# Swapping residues in a minibinder against an aphid abhydrolase

The starting design was a 65-residue minibinder with three helices and one short strand, modelled against abhydrolase domain-containing protein 4 from Aphididae.

Target: MTQVNDLEASSVYRGCLFWSWFSWSSMSWKFLQEAERKLLSYVQSPYRTRYVNLGPVVEQEDKIWTLEVNNEKHETPIVLLHGFGAGIGLWCMNVDKISNNRRPVYAMDLLGFGRSSRPKFSTDPEQIEQQYVNAIEKWRSEIKLDKFILLGHSFGGYLATAYSIHHPERVHHLILADPWGFPEENKNIKSKIPWWAKGIFYAFKSLNPLWPVRFVGPYGNFF

Starting binder: MKKKVREIIEKAYRIASEKNKKNKSKNFIEYYLAALSKLLQDEGLKPTFVFNGDSLDKLKKVLDS

The two are predicted to dock like this:
Amino acid sequence: MTQVNDLEASSVYRGCLFWSWFSWSSMSWKFLQEAERKLLSYVQSPYRTRYVNLGPVVEQEDKIWTLEVNNEKHETPIVLLHGFGAGIGLWCMNVDKISNNRRPVYAMDLLGFGRSSRPKFSTDPEQIEQQYVNAIEKWRSEIKLDKFILLGHSFGGYLATAYSIHHPERVHHLILADPWGFPEENKNIKSKIPWWAKGIFYAFKSLNPLWPVRFVGPYGNFF
Amino acid sequence: MKKKVREIIEKAYRIASEKNKKNKSKNFIEYYLAALSKLLQDEGLKPTFVFNGDSLDKLKKVLDS
Repeated sequence: MTQVNDLEASSVYRGCLFWSWFSWSSMSWKFLQEAERKLLSYVQSPYRTRYVNLGPVVEQEDKIWTLEVNNEKHETPIVLLHGFGAGIGLWCMNVDKISNNRRPVYAMDLLGFGRSSRPKFSTDPEQIEQQYVNAIEKWRSEIKLDKFILLGHSFGGYLATAYSIHHPERVHHLILADPWGFPEENKNIKSKIPWWAKGIFYAFKSLNPLWPVRFVGPYGNFF
Repeated sequence: MKKKVREIIEKAYRIASEKNKKNKSKNFIEYYLAALSKLLQDEGLKPTFVFNGDSLDKLKKVLDS
């Protein structure tokens, strides 16, 4: 039973990553919607999904697909930022436990991923980072969150850190889950430096870790 | 609005590299996370790290604290 669930979740995650590189929109869109529907069926708490309209951030009408779980609960909300190639579906098996029926849980599809807008990002890595920070802040404002716990997985951890540095008054606690690192895993067994730490360091020395997202923009037919 | 994330990551890496040379009783990732946590705390943040394989209890403790 657990084996089937683990394999199924892994397959959906790989499917989301696949769709990020795939440019055939109608088939990719249907697959994404059906995968999301299946994952949402695991959510037991009251929830809703909706677009949050940001207005102009990168382009004229940027929208963020949002999952809201137990949003009438009163403990400090938590905001979940997914990693590269994922979406709100990443959390569906866990949101009930994270909420614990006491805390609102909010998750978004980051710009360029899932069902959110897929704008043509800047080519300047520093500008891309600022565009993400601005998008998260506009999203926060539109859903009227004041202060929250911010959790970022992998690539989302980098963005969560960037947002927290620019808006520390909004972030009660910063949780970094498997922070940004690329799977160069077994090739560095002889090295004492973890593959994910090398990925982060290398990305900052030579390459902004956000540069891959600009390819998602030109291939915005993923929906 | 700065390159603070990159500078923080680079500084944490340098600190960890120095400590790794002096004391091999811990692996590099332990030094790196300790340095990163301190640097983020210096920015006024409250960071906590969670890894694959950590129990849900660890996350729950963070959320309840």

The binder's strand region (K46, T48, V50) made backbone hydrogen bonds with target L174, L176 and D178. Its first helix laid V5 and I9 against target Y158, while R6 formed a salt bridge with target E126. Its third helix used L59, V62 and L63 to cover a hydrophobic patch around target I98, I149 and I175.

All structures and binding changes here were a model's predictions, not measurements. Each trial made swaps in the parent, meaning the best binder up to that point.

## Trial 1

The swap was Y to M at position 13, where the tyrosine on the first helix rested against target I193. Predicted affinity turned out about the same. M13 found no lasting contact, which suggested that the tyrosine's packing contributed little here. The starting design remained the parent.

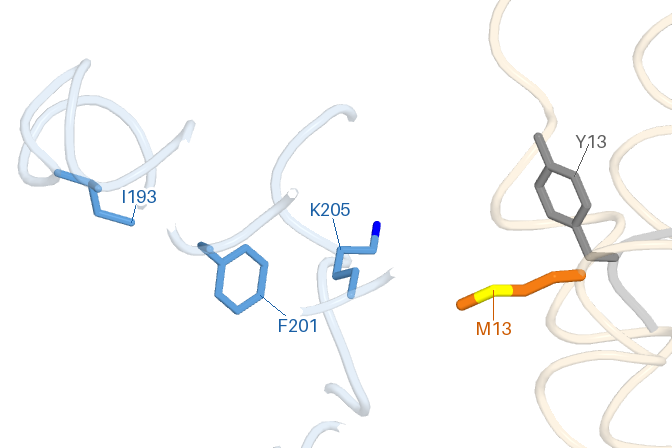
Y to M at position 13, with the old side chain gray, the new one orange, and target I193, F201 and K205 blue. Here and below, any dashes link polar atoms that lie close in one sampled model; the text follows the consensus of the predictions, so the two can differ.

## Trial 2

This trial combined R to Y at position 6, T to N at position 48 and L to Y at position 63. R6 had paired with target E126, T48's side chain had met target H173, and L63 had nestled against target I98 and I149. Taken together, they sent predicted binding downward.

Y6 replaced the salt bridge with a hydrogen bond, N48 kept its hydrogen bonds but stopped packing against target H173, and Y63 lay against target I78, I98 and I175. The binder shifted, and K46 lost its backbone bond to target L174. The bulky rings may have strained the strand pairing, but no swap was tested alone.

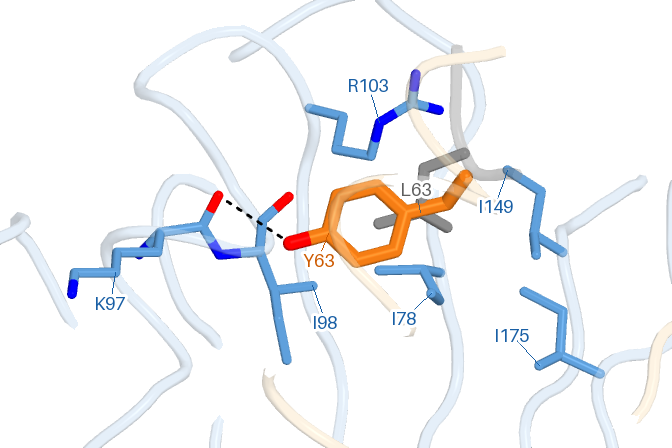
L to Y at position 63, among target I78, I98, I149 and I175.

## Trial 3

K to V at position 4 changed an N-terminal loop residue with no steady target partner. The swap left expected affinity roughly as it was, and was not kept. V4 packed against target E126 and the binder moved, apparently for no net benefit.

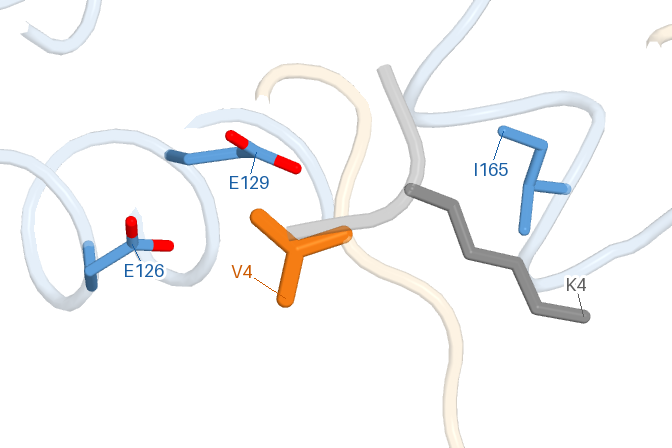
K to V at position 4, near target E126, E129 and I165.

## Trial 4

Next came L to Y at position 36, on the second helix, where the leucine had no regular contact with the target. In terms of predicted binding, this variant was superior to the parent, and it took over that role.

Y36 reached target F182, and binder Y32 gained a hydrogen bond to the backbone of target G181. The longer aromatic side chain probably helped this helix engage a target loop that leucine could not reach.

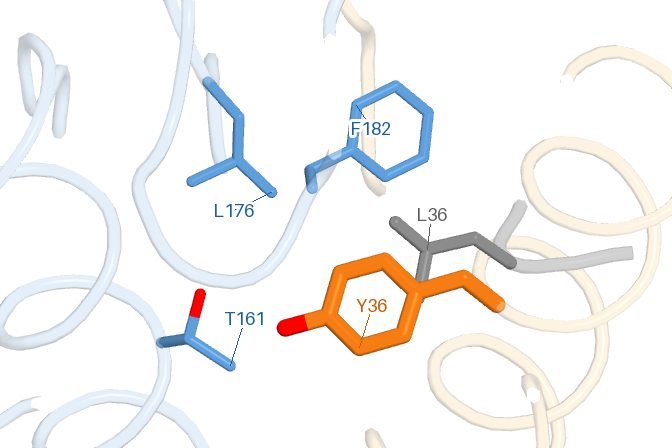
L to Y at position 36, with target T161, L176 and F182.

## Trial 5

The swaps were Y to H at position 36, K to E at position 46 and N to Y at position 52. Y36 had touched target F182, K46 had met target H173 and L174, and N52 had made a backbone hydrogen bond to target D178. The computed verdict was that binding had worsened greatly.

The variant could not be placed reliably, leaving no contacts to interpret. Reversing a charge at one end of the strand while adding bulk at the other may have been too disruptive, though the histidine could also have contributed.

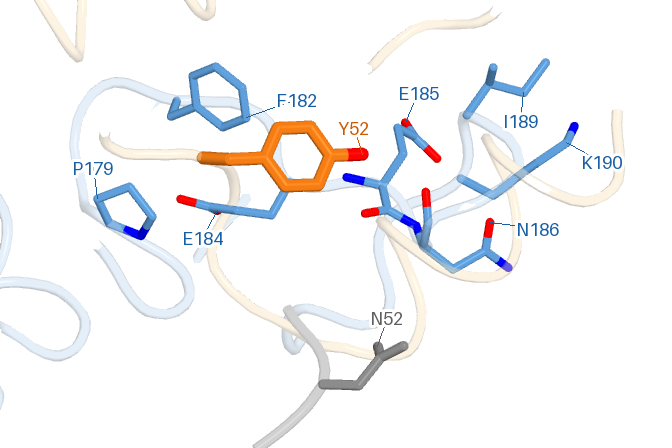
N to Y at position 52, with the variant overlaid on the earlier design's pose near target P179, F182, E184 and E185.

## Trial 6

Y to F at position 36 removed just the hydroxyl from the ring lying against target F182. Predicted affinity came out lower. F36 no longer packed there and only grazed target T161 and L176. A ring alone therefore seemed insufficient. The hydroxyl may have helped position it, although no hydrogen bond from Y36 to the target was seen.

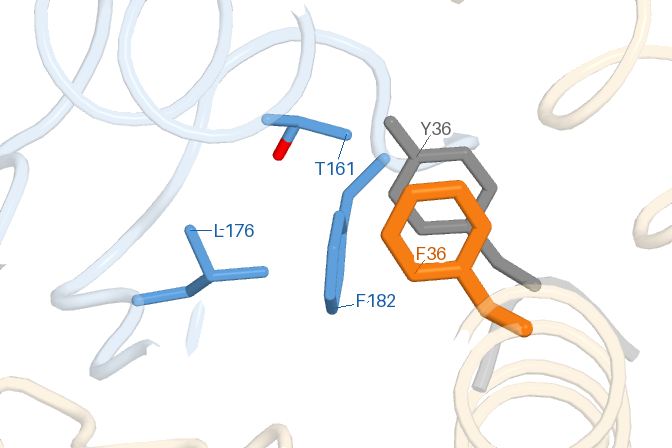
Y to F at position 36, beside target T161, L176 and F182.

## Trial 7

This variant carried K to R at position 4, F to A at position 49 and K to E at position 60. Both lysines had only brushed the target, whereas the strand's F49 sat against target L176, P179 and F182. The overall direction of predicted binding was sharply downward.

R4 and E60 stayed marginal, and A49 hardly reached target L176. The binder shifted, and Y36 came off target F182. Losing the phenylalanine's hydrophobic surface was the likeliest cause, though it was not isolated.

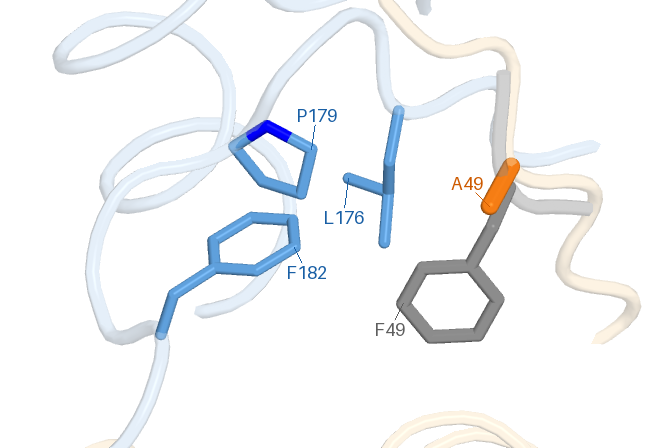
F to A at position 49, facing target L176, P179 and F182.

## Trial 8

Here the swaps were R to Q at position 6, N to F at position 27 and F to M at position 51. R6 had held the salt bridge to target E126, loop residue N27 had no stable contact, and F51 had leaned on target F182. This combination greatly weakened modelled affinity.

No trustworthy placement emerged. Removing a charge pair and an aromatic contact together was a plausible cause, but there were no contacts to confirm it.

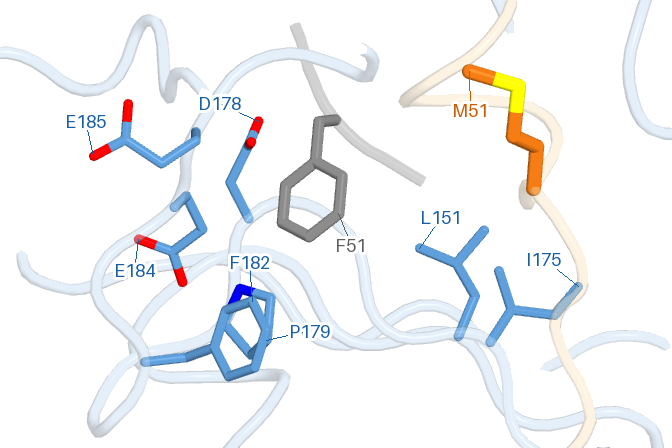
F to M at position 51, with the variant superimposed on the earlier design's pose near target D178, P179 and F182.

## Trial 9

P to Y at position 47 replaced a strand residue that skimmed target H173 and L174. For binding, the variant was predicted to be on par with the parent, which was retained. Y47 packed against target L174, and binder K2, K4 and R6 picked up contacts too, so extra contacts alone did not guarantee a better prediction.

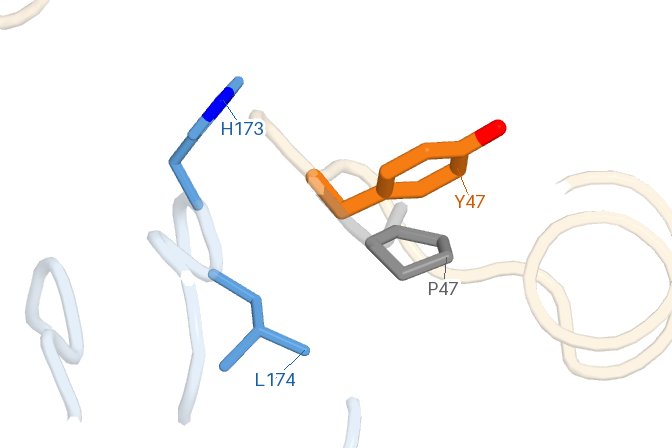
P to Y at position 47, alongside target H173 and L174.

## Trial 10

F to D at position 51 exchanged the ring just past the strand, which lay against target F182, for a small acid. The verdict on predicted binding was that it had worsened.

D51 made only glancing contact with target D178. The binder moved, with V50 gaining target I175 but I8, I29 and Y36 losing their packing. Both the missing ring and repulsion between the two aspartates could have been responsible.

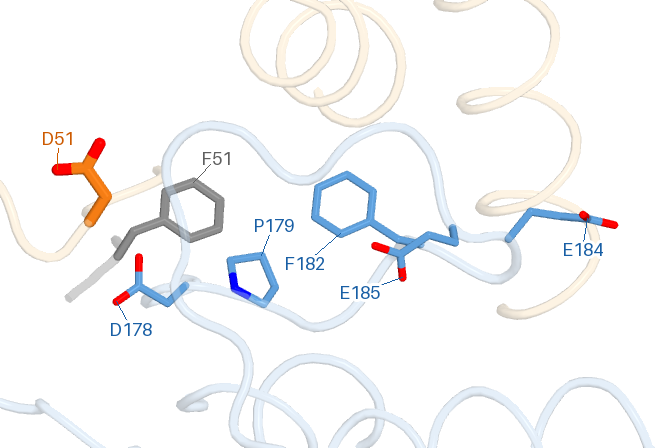
F to D at position 51, near target D178, P179, F182 and E185.

## Trial 11

The swap was I to M at position 29, where the isoleucine on the second helix touched target P183 and E185. Computed affinity turned out essentially unchanged, so the parent stayed. M29 settled against target F182 and P183, and binder Y13 gained target P194. This looked like a trade between comparable contacts.

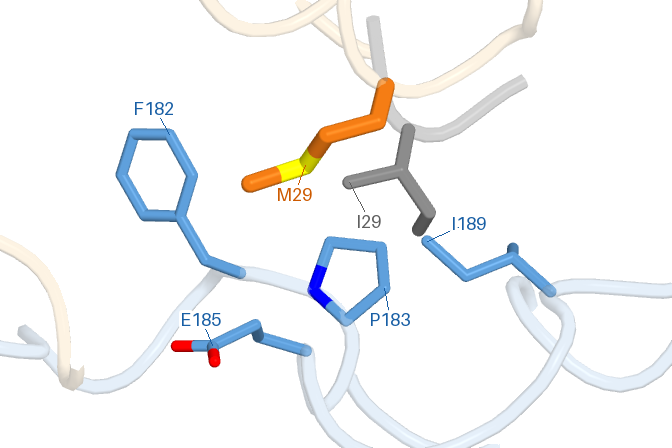
I to M at position 29, with target F182, P183 and E185.

## Trial 12

I to M at position 29 was now joined by N to G at position 52 and K to Q at position 60. I29 had contacted target P183 and E185, N52 had bonded to target D178, and K60 had brushed target K97 and N100. In sum, predicted binding moved upward, and all three swaps passed into the new parent.

M29 rested on target F182, G52 only grazed target D178, and Q60 lightly touched target K97, I98, N100 and R102. Since M29 alone had been neutral, the gain presumably needed at least one of the others. Glycine might have relaxed the loop after the strand, and glutamine might have eased repulsion from target K97 and R102.

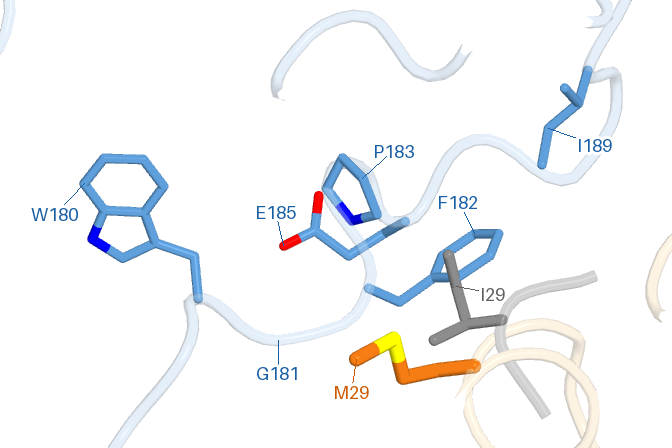
I to M at position 29, beside target W180, G181, F182 and P183.

## Trial 13

The swaps were K to T at position 3, R to Q at position 14 and N to Y at position 20. K3 had skimmed target I165 and H166, while the other two, on the first helix, lacked steady contacts. The set weakened predicted affinity.

Q14 and Y20 stayed uninvolved, but T3 packed against target E126 and hydrogen bonded to target E129. The binder shifted: K2 lost target H166, and K4 left target E126 and Q130 for I165. The N-terminus may have settled into a poorer arrangement.

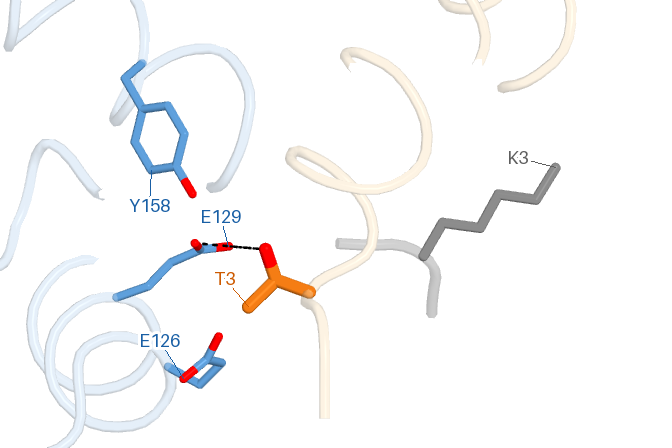
K to T at position 3, with the old binder overlaid on the new pose near target E126, E129 and Y158.

## Trial 14

M to G at position 1 trimmed a terminal residue with no consistent target contact. As a binder, the variant was predicted to be inferior to the parent. G1 made no contact either, so nothing local explained this. Binder K4 did lose target E126 and Q130, perhaps because the terminus became looser.

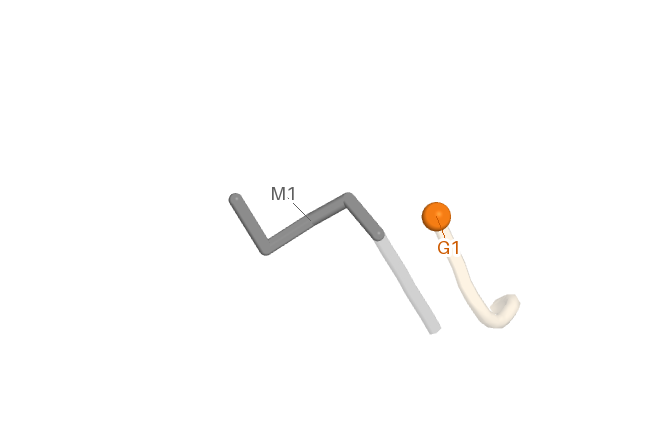
M to G at position 1, with no target residue close enough to draw.

## Trial 15

This trial made N to Y at position 20, V to L at position 50 and F to Y at position 51. N20 had no target partner, V50 had paired with the backbone of target L176 and D178, and F51 now lay against target D178 and P179. The modelled verdict was poorer binding.

Y20 stayed free, and L50 kept the pairing while adding contact with target I175 and A177. Y51, however, scarcely met target D178 and F182, while binder K4 lost target Q130 and binder L56 lost target K97. The added bulk at 50 and 51 may have fitted badly.

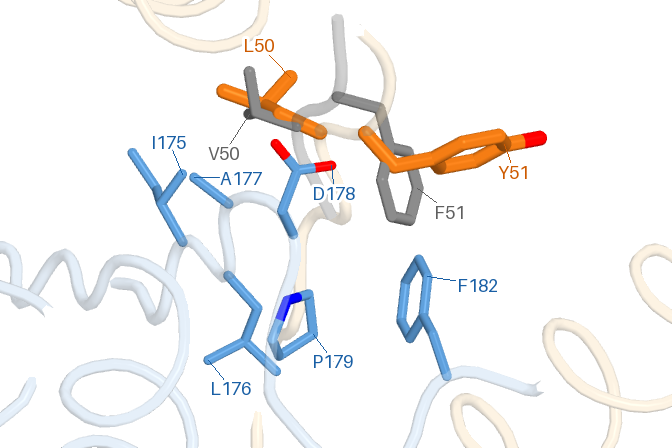
V to L at position 50 and F to Y at position 51, along target I175 through P179 and F182.

## Trial 16

The swaps were Y to L at position 36, P to M at position 47 and V to R at position 50. In this parent, Y36 only brushed target T161 and L176, P47 skimmed target H173 and L174, and V50 supplied backbone pairing. Predicted affinity turned out far lower.

L36 had no steady contact, M47 lay against target L174 and L176, and R50 kept the pairing and touched target A177. The binder shifted, costing K4, V5 and L45 contacts. Undoing the earlier tyrosine gain and putting a charge beside hydrophobic residues were both plausible causes.

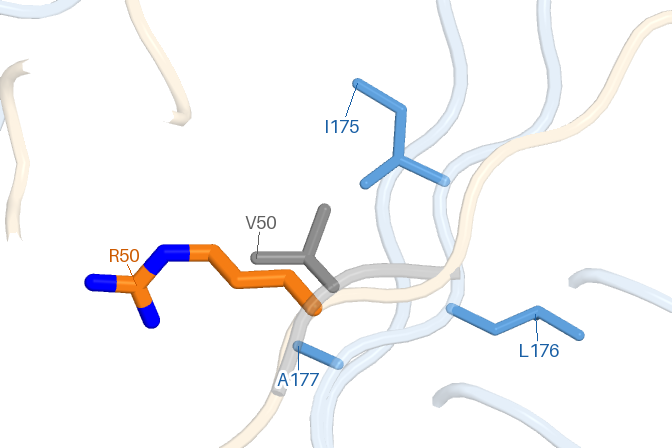
V to R at position 50, next to target I175, L176 and A177.

## Trial 17

This variant combined K to T at position 3, R to M at position 6 and Y to M at position 13. K3 had grazed target I165 and H166, R6 had engaged target E126 and F201, and Y13 had rested on target I189 and P194. The net direction of expected binding was downward.

M6 lost the salt bridge and M13 had no lasting contact. T3 hydrogen bonded to target E129 and Y158, while binder K2 and K4 rearranged as in trial 13. Those new bonds apparently could not offset the losses.

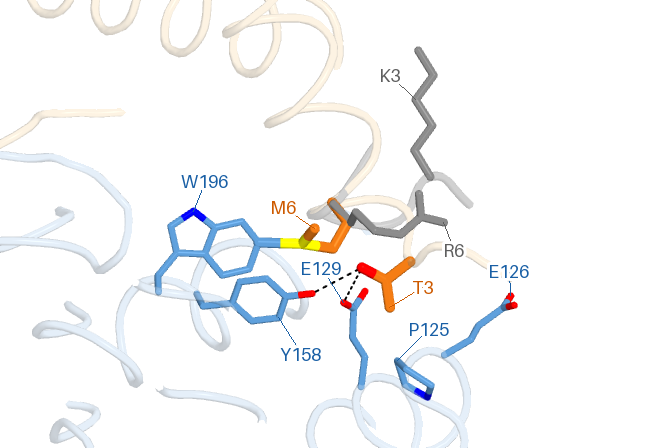
K to T at position 3 and R to M at position 6, with the old binder overlaid on the new pose near target P125, E126, E129 and Y158.

## The final design and what the target wanted

The best design came from trial 12 and was predicted to bind far better than the start. It carried I to M at position 29, L to Y at position 36, N to G at position 52 and K to Q at position 60.

Final binder: MKKKVREIIEKAYRIASEKNKKNKSKNFMEYYLAAYSKLLQDEGLKPTFVFGGDSLDKLQKVLDS

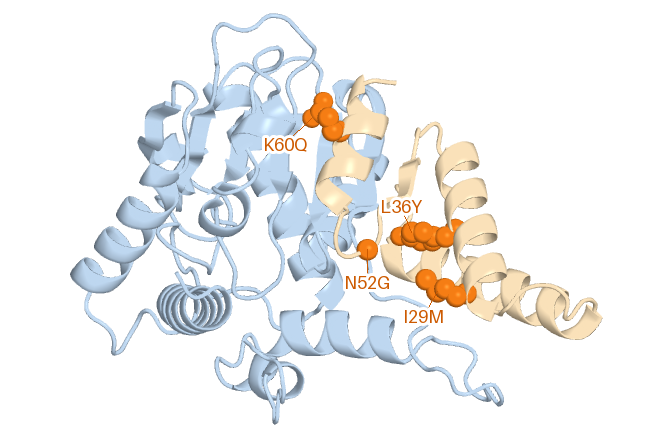
The final complex, with the target pale blue, the binder pale orange and side chains that differ from the start as orange spheres.

The predictions favored a binder strand paired with target L174, L176 and D178, with T48 against target H173 and phenylalanines at 49 and 51 around target P179. Aliphatic side chains flanked it: V5 and I9 on target Y158, and L56, L59, V62 and L63 around target I98 and I175. Binder R6, D57 and D64 added salt bridges to target E126, K97 and R102, respectively. Many of these positions were never varied alone, so their roles rested mainly on modelled contacts.

Tyrosine at 36 had the clearest support, outperforming both leucine and phenylalanine, although M29 was the residue on target F182 by the end. M29, G52 and Q60 were favored as a set. The predictions disfavored aspartate at 51 and glycine at 1, along with combinations that removed R6, shrank F49, enlarged V50 or put threonine at 3.